User: How does this minibinder sit on its target, a bacterial polymerase nucleotidyl transferase domain-containing protein?

Target: MKPLKKWENMPSCTEDFLRKIKFSISNLVPNSDIILHGSRVRNEAHEHSDWDLVILVDGPVDKTTTLNIKDCLYDLELENNEIISSIVRTKQEWKSPKYLSLPFRIAVENEGIVL

Starting design: MSEKEIREKAFKLFREKVEKWAREGELSQDEAELEERAYDALRFLLMVFIKALGRDPRSLKGKTSEDLIAILKENGFEGVEEELEKLR

A model of the two together, with the target as the first chain:
Amino acid sequence: MKPLKKWENMPSCTEDFLRKIKFSISNLVPNSDIILHGSRVRNEAHEHSDWDLVILVDGPVDKTTTLNIKDCLYDLELENNEIISSIVRTKQEWKSPKYLSLPFRIAVENEGIVL
Amino acid sequence: MSEKEIREKAFKLFREKVEKWAREGELSQDEAELEERAYDALRFLLMVFIKALGRDPRSLKGKTSEDLIAILKENGFEGVEEELEKLR
């Protein structure tokens, strides 16, 4: 993974959108980590491609926490005419042996951009 | 574009999104993550459809997966739940 500031080929309007995501989610869930991955990071996106996020939180994740995050992202989708998909997990579970061997976890670790 | 054509295009994009998640599928064995992906796919489908009709998708805020499925059926979508079974 690498920080947002090291994403050298990032389109300029993309930076503003990602900063809005970071600001809104960080206010909702303090100490969260937000990782962008998928086709947008790989420069394989097309006009209908979504923005794929992994959101890592300190506390337990329940349905209420997840729905609040989804609703927050939904507002950003509407305001920016974008589509966001997200997975919400605890930092502890994301680092567990179960996740460390998953192809998804490995791909996110290799390509991910930390907002 | 007619409503039928908009529905068909939106459903095609929905199928592509579900197939993408199914191929990435190591998460599909966790019921909570299956629910998250299904929810995102349902909101995606409705948002694409409603926006293409020039309607305000903000009415979808706070809706459950059951609510979203009911709205889809009211709007003539078929095979939504069958498509979501691919995530399992």
């Amino acid at each position: 993974m690498k920080p947002l500031k090291k994403w050298e080929n990032m389109p300029s309007c993309t930076e503003d959108f990602l900063r809005k995501i970071k600001f809104s989610i960080s206010n909702l869930v303090p100490n969260s980590d937000i990782i962008l991955h998928g086709s947008r990071v790989r420069n394989e996106a097309h006009e209908h491609s979504d923005w794929d996020l992994v959101i890592l939180v300190d506390g337990p994740v329940d349905k209420t926490t997840t729905l609040n995050i989804k609703d927050c992202l939904y507002d950003l989708e509407l305001e920016n005419n974008e589509i966001i998909s997200s997975i919400v997990r605890t930092k502890q579970e994301w680092k567990s042996p179960k996740y460390l061997s998953l192809p998804f976890r490995i791909a996110v670790e290799n390509e991910g951009i930390v907002l | 574009m007619s409503e039928k054509e908009i529905r068909e295009k939106a459903f095609k994009l929905f199928r592509e999104k579900v197939e993408k998640w199914a191929r990435e599928g190591e998460l599909s064995q966790d019921e909570a993550e299956l629910e998250e992906r299904a929810y995102d796919a349902l909101r995606f489908l409705l948002m694409v459809f409603i926006k293409a009709l020039g309607r305000d998708p903000r009415s979808l805020k706070g809706k459950t997966s059951e609510d979203l499925i009911a709205i889809l059926k009211e709007n003539g979508f078929e095979g939504v739940e069958e498509e979501l079974e691919k995530l399992r």

Model: All structures and binding changes here are predicted, not measured. The binder's second helix supplies much of the interface: Tyr39 lies against target Leu67 and Lys70, Asp40 pairs with that lysine, and Arg43 and Met47 meet target Tyr74. First-helix Lys17 and Lys20 pair with target Asp50 and Asp52, while a binder loop covers target Tyr74 and Leu78. Each step alters the parent, the best design so far.

User: Does V48L damage the interface?

Model: No, binding likely holds, and the parent stays. In the second helix, Val48 only grazes target Ile83. The longer leucine rests against it, but without evident benefit.

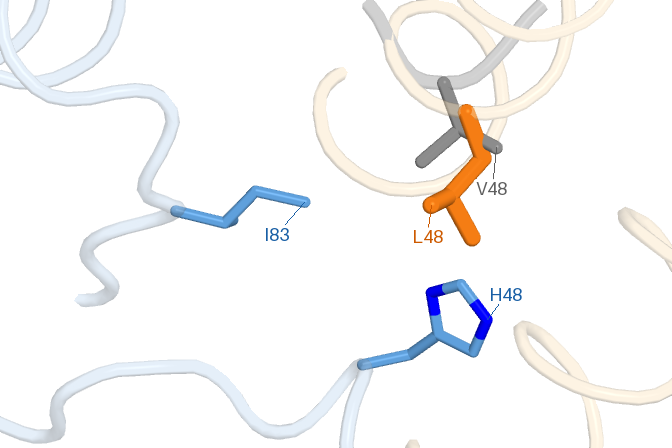
V48L near target His48 and Ile83, with the old side chain gray, the new one orange and target residues blue. Each close-up shows one of several predicted models, with close polar atoms joined by dashes; only those that persist from model to model count as bonds in the text.

User: Does Y39R reduce the binder's hold?

Model: No, the predicted hold is about the same, so Tyr39 stays. Arginine gives up most of the ring's packing against target Leu67 and Lys70. A new hydrogen bond from binder Arg43 to the backbone of target Ile84 may compensate.

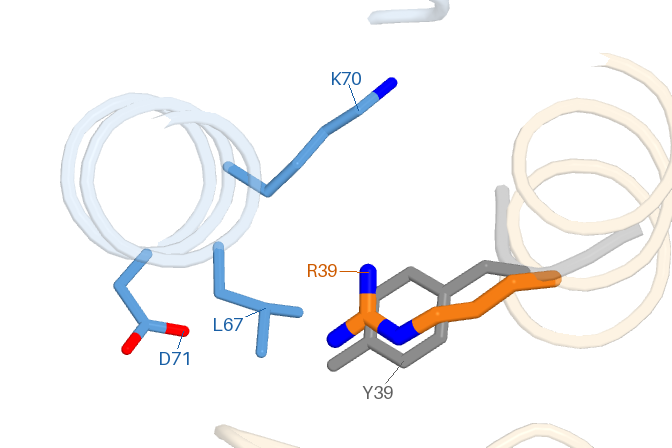
Y39R beside target Leu67, Lys70 and Asp71.

User: E24R: keep or toss?

Model: Keep; predicted binding improves, making this the parent. First-helix Glu24 only brushes target Phe104, and arginine has no lasting partner, so the benefit seems indirect. Binder Glu36 gains a salt bridge to target Lys70 and binder Ser28 meets target Lys98, although binder Lys20 loses its bridge to target Asp52.

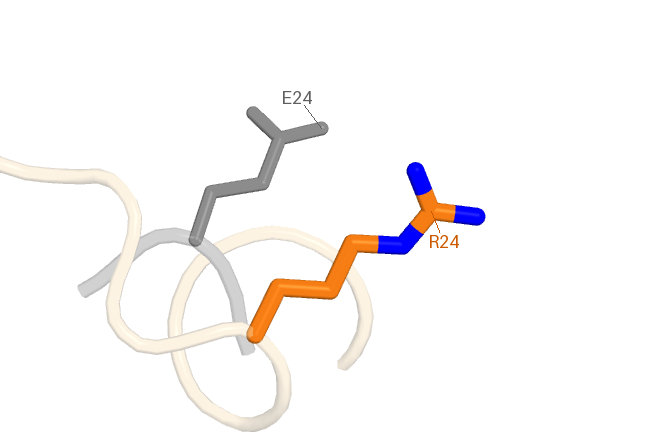
E24R, with the old binder laid onto the new pose.

User: Would the E33K variant lose grip?

Model: No, its modelled grip is much the same, and the parent stands. Second-helix Glu33 touches target Arg89 and hydrogen-bonds to target Tyr99. Lysine trades that bond for a salt bridge to target Glu93 but sits near the positive Arg89, so the effects may cancel.

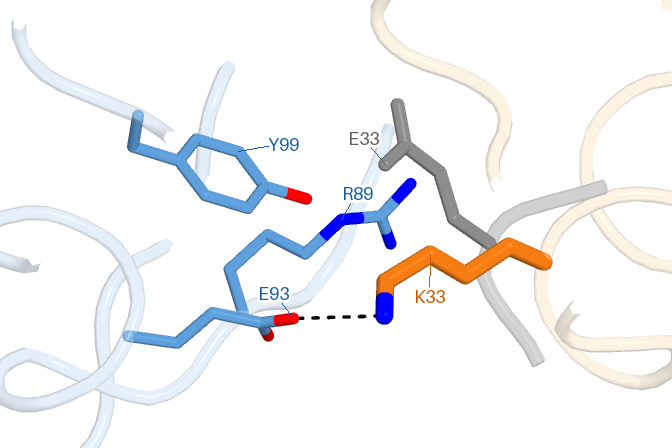
E33K among target Arg89, Glu93 and Tyr99.

User: What is the net effect of D40Q?

Model: A predicted net loss. Binder Asp40 forms a salt bridge with target Lys70 and hydrogen-bonds to target Ser85 and the Ser86 backbone. Glutamine hardly engages any of them, suggesting that the longer side chain fits this polar site poorly.

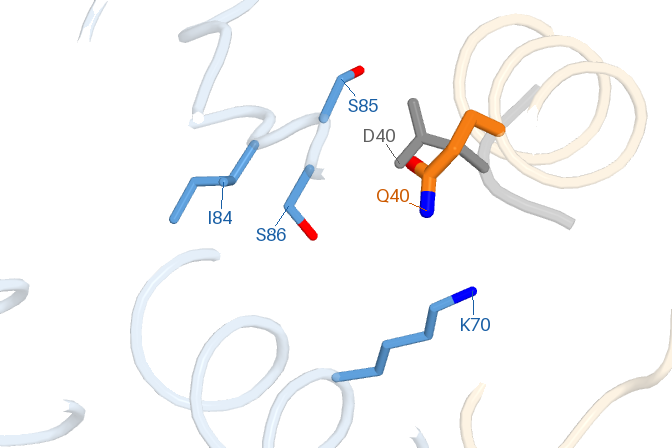
D40Q with target Lys70, Ile84, Ser85 and Ser86.

User: Is binding worse or better with G62D?

Model: Worse, in the prediction. The backbone of Gly62, in a binder loop, hydrogen-bonds to target Asp71. The replacement loses that bond and brings two negative charges together, which probably repel.

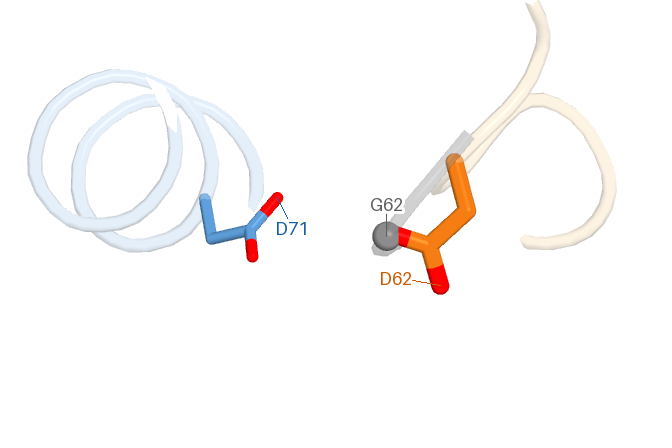
G62D beside target Asp71.

User: Does F11K/E26K harm the interface?

Model: Yes, binding is expected to suffer. First-helix position 11 has no lasting target contact either way. Binder loop residue Glu26 lies against target Pro103 and Phe104, whereas lysine merely skims target Leu102. That lost packing may matter, but the two replacements cannot be judged separately.

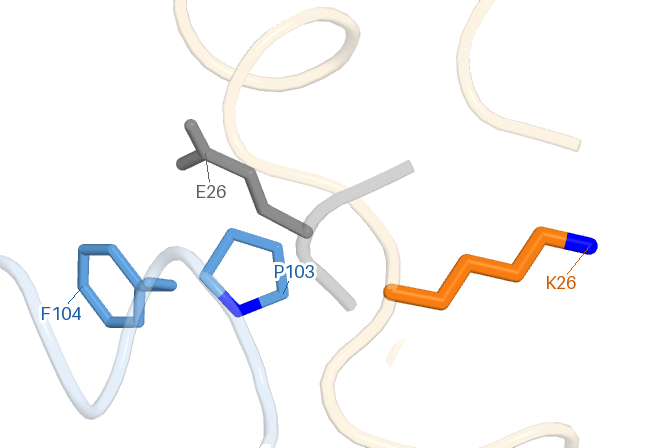
E26K near target Pro103 and Phe104.

User: Does R43L weaken the hold?

Model: Yes, the computed hold is reduced. Binder Arg43 pairs with target Asp71 and leans on target Tyr74. Leucine keeps the ring contact but loses the salt bridge, and binder Met47 parts from target Ile83.

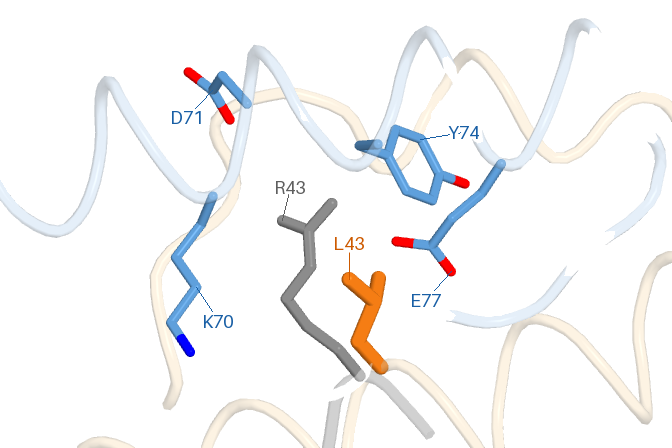
R43L with target Lys70, Asp71, Tyr74 and Glu77.

User: Keep or toss D40H?

Model: Toss; predicted binding worsens greatly. Histidine hydrogen-bonds to target Lys70 but lacks aspartate's salt bridge and its bonds to target Ser85 and Ser86. The ring is probably too bulky to fit beside that strand.

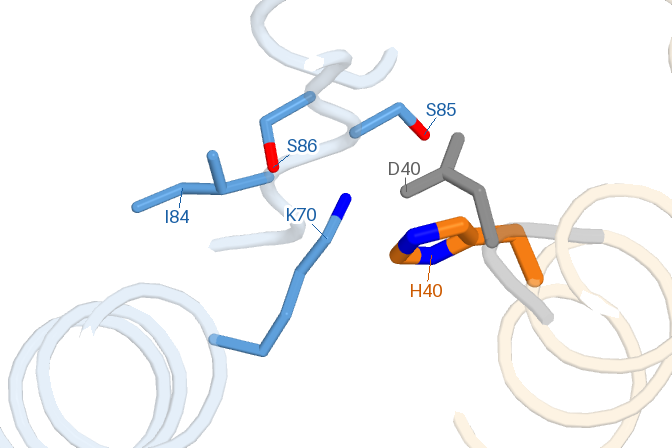
D40H with target Lys70, Ile84, Ser85 and Ser86.

User: Would D40N/R43S loosen the grip?

Model: No, the expected grip stays about level, and the parent is retained. Binder Asn40 loses the salt bridge but preserves the bond to the backbone of target Ser86, while binder Ser43 has no stable contact. Size may matter more than charge at 40, though new contacts, including binder Leu27 against target Phe104, could be compensating.

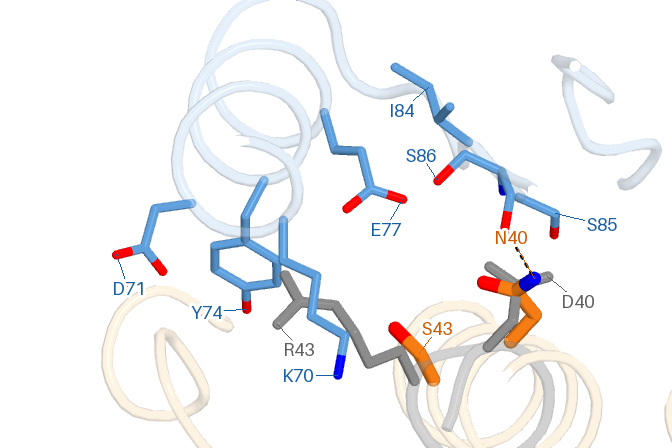
D40N/R43S with target Lys70, Asp71, Tyr74, Ser85 and Ser86.

User: What is the net effect of R43S alone?

Model: Essentially none is predicted, so Arg43 stays. Serine loses the bridge to target Asp71 and most contact with target Tyr74. The missing bridge alone therefore cannot explain leucine's result; perhaps a hydrophobic side chain suits these charged surroundings less well than a polar one.

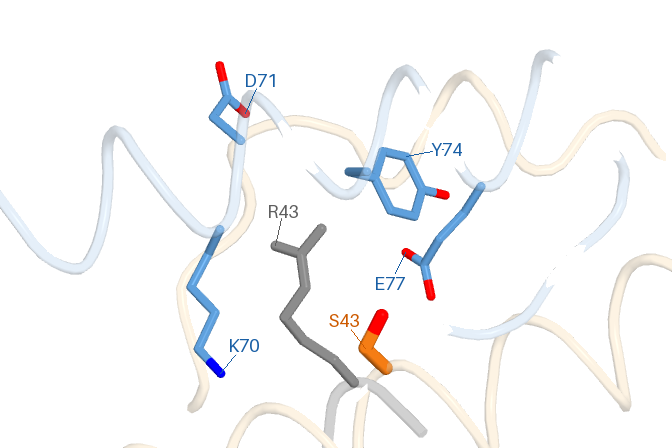
R43S with target Lys70, Asp71, Tyr74 and Glu77.

User: Is binding worse or better with E36K?

Model: Worse, as modelled, and the binder shifts position. Second-helix Glu36 nestles against target Thr66, Ile87 and Val88, bonds to the Val88 backbone and pairs with target Lys70. Lysine retains only packing against Lys70. Losing the backbone bond while facing a like charge plausibly unseats it.

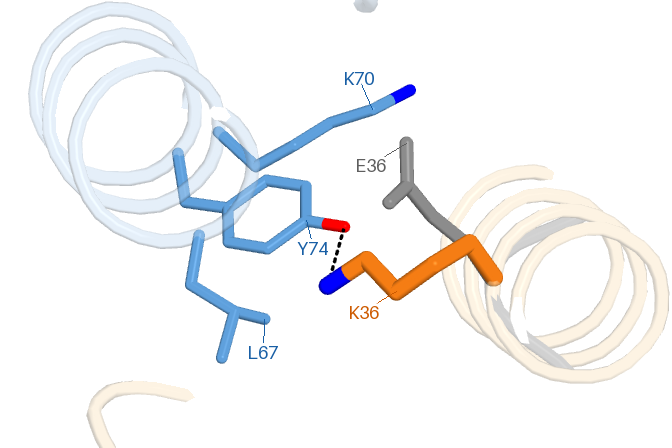
E36K near target Leu67, Lys70 and Tyr74, with the old binder laid onto the new pose.

User: Does E36Q/R58Y damage the interface?

Model: No, it is predicted to benefit binding, and both replacements enter the parent. Binder Gln36 gives up the bridge to target Lys70 but still touches target Thr66 and bonds to the Val88 backbone. At binder loop position 58, a backbone hydrogen bond to target Tyr74 gives way to tyrosine packing against target Leu78. Either change, or both, could be responsible.

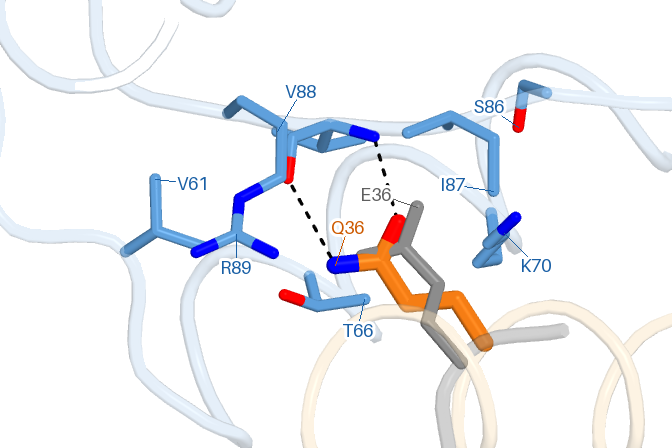
E36Q with target Thr66, Lys70, Ile87 and Val88.

User: Does Y39W reduce the hold?

Model: Yes, the predicted hold weakens. Binder Tyr39 spans target Leu67 and Lys70, while tryptophan keeps only Lys70. The larger ring may sit less comfortably along this target helix.

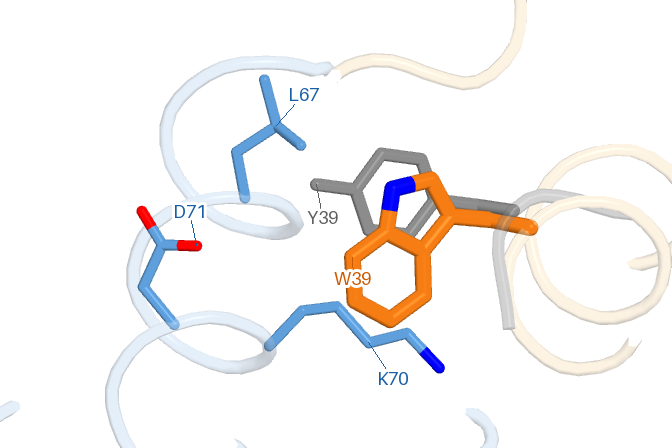
Y39W beside target Leu67, Lys70 and Asp71.

User: E33M: keep or toss?

Model: Keep; computed binding improves, giving a new parent. Binder Glu33 touches target Ile87 and hydrogen-bonds to target Tyr99. Methionine packs against both and adds target Phe104, so a flexible, nonpolar chain appears to suit this cluster. Binder Asp30 takes over the bond to Tyr99, leaving its bridge to target Arg89.

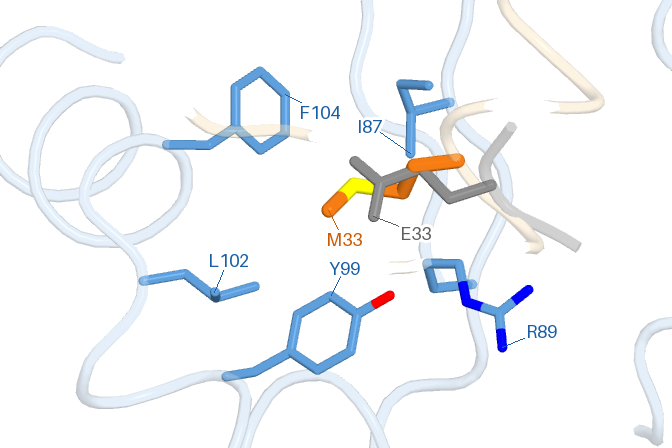
E33M among target Ile87, Arg89, Tyr99, Leu102 and Phe104.

User: What is the net effect of Y39E?

Model: A net loss in predicted binding, so Tyr39 stays. Glutamate scarcely reaches target Leu67 and Lys70. Arginine sheds that packing without penalty in an earlier parent, so the extra cost may come from placing negative charge near target Asp71.

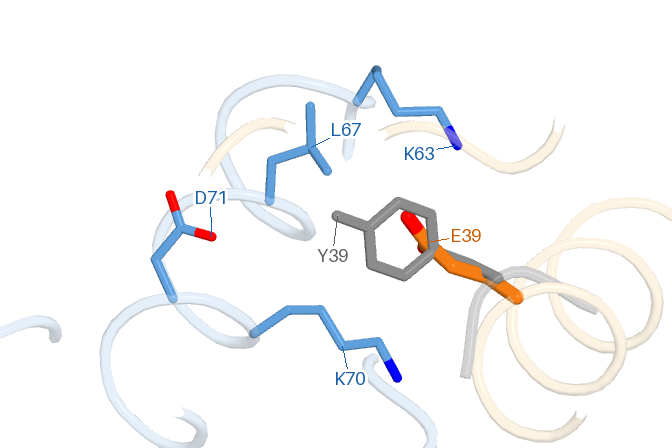
Y39E with target Lys63, Leu67, Lys70 and Asp71.

User: Which design is best overall?

Model: The one carrying E24R/E33M/E36Q/R58Y. It is predicted to bind far better than the start, with a confidently modelled interface.

Final design: MSEKEIREKAFKLFREKVEKWARRGELSQDEAMLEQRAYDALRFLLMVFIKALGRDPYSLKGKTSEDLIAILKENGFEGVEEELEKLR

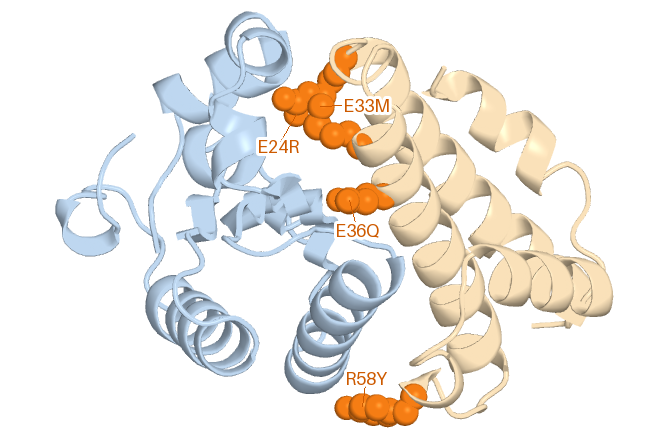
The final complex, with the target pale blue, the binder pale orange and side chains that differ from the start as orange spheres.

User: What does this target want from a binder?

Model: The predictions favor a helix that hydrogen-bonds to the target's strand backbone, through binder Gln36 to target Val88 and a short polar residue at 40 to target Ser86. Aspartate serves at 40, and asparagine is tolerated alongside R43S. They also favor nonpolar Met33 against target Ile87, Tyr99 and Phe104, and Tyr39 across target Leu67 and Lys70, though arginine is tolerated there. Binder position 43 accepts arginine or serine.

Elsewhere in the binder, they favor Arg24, without a direct contact to explain it, and Gly62 beside target Asp71. Tyr58 against target Leu78 is supported only together with Gln36.

They argue against glutamine and especially histidine at 40, lysine at 36, tryptophan or glutamate at 39, leucine at 43, aspartate at 62, and the F11K/E26K pair.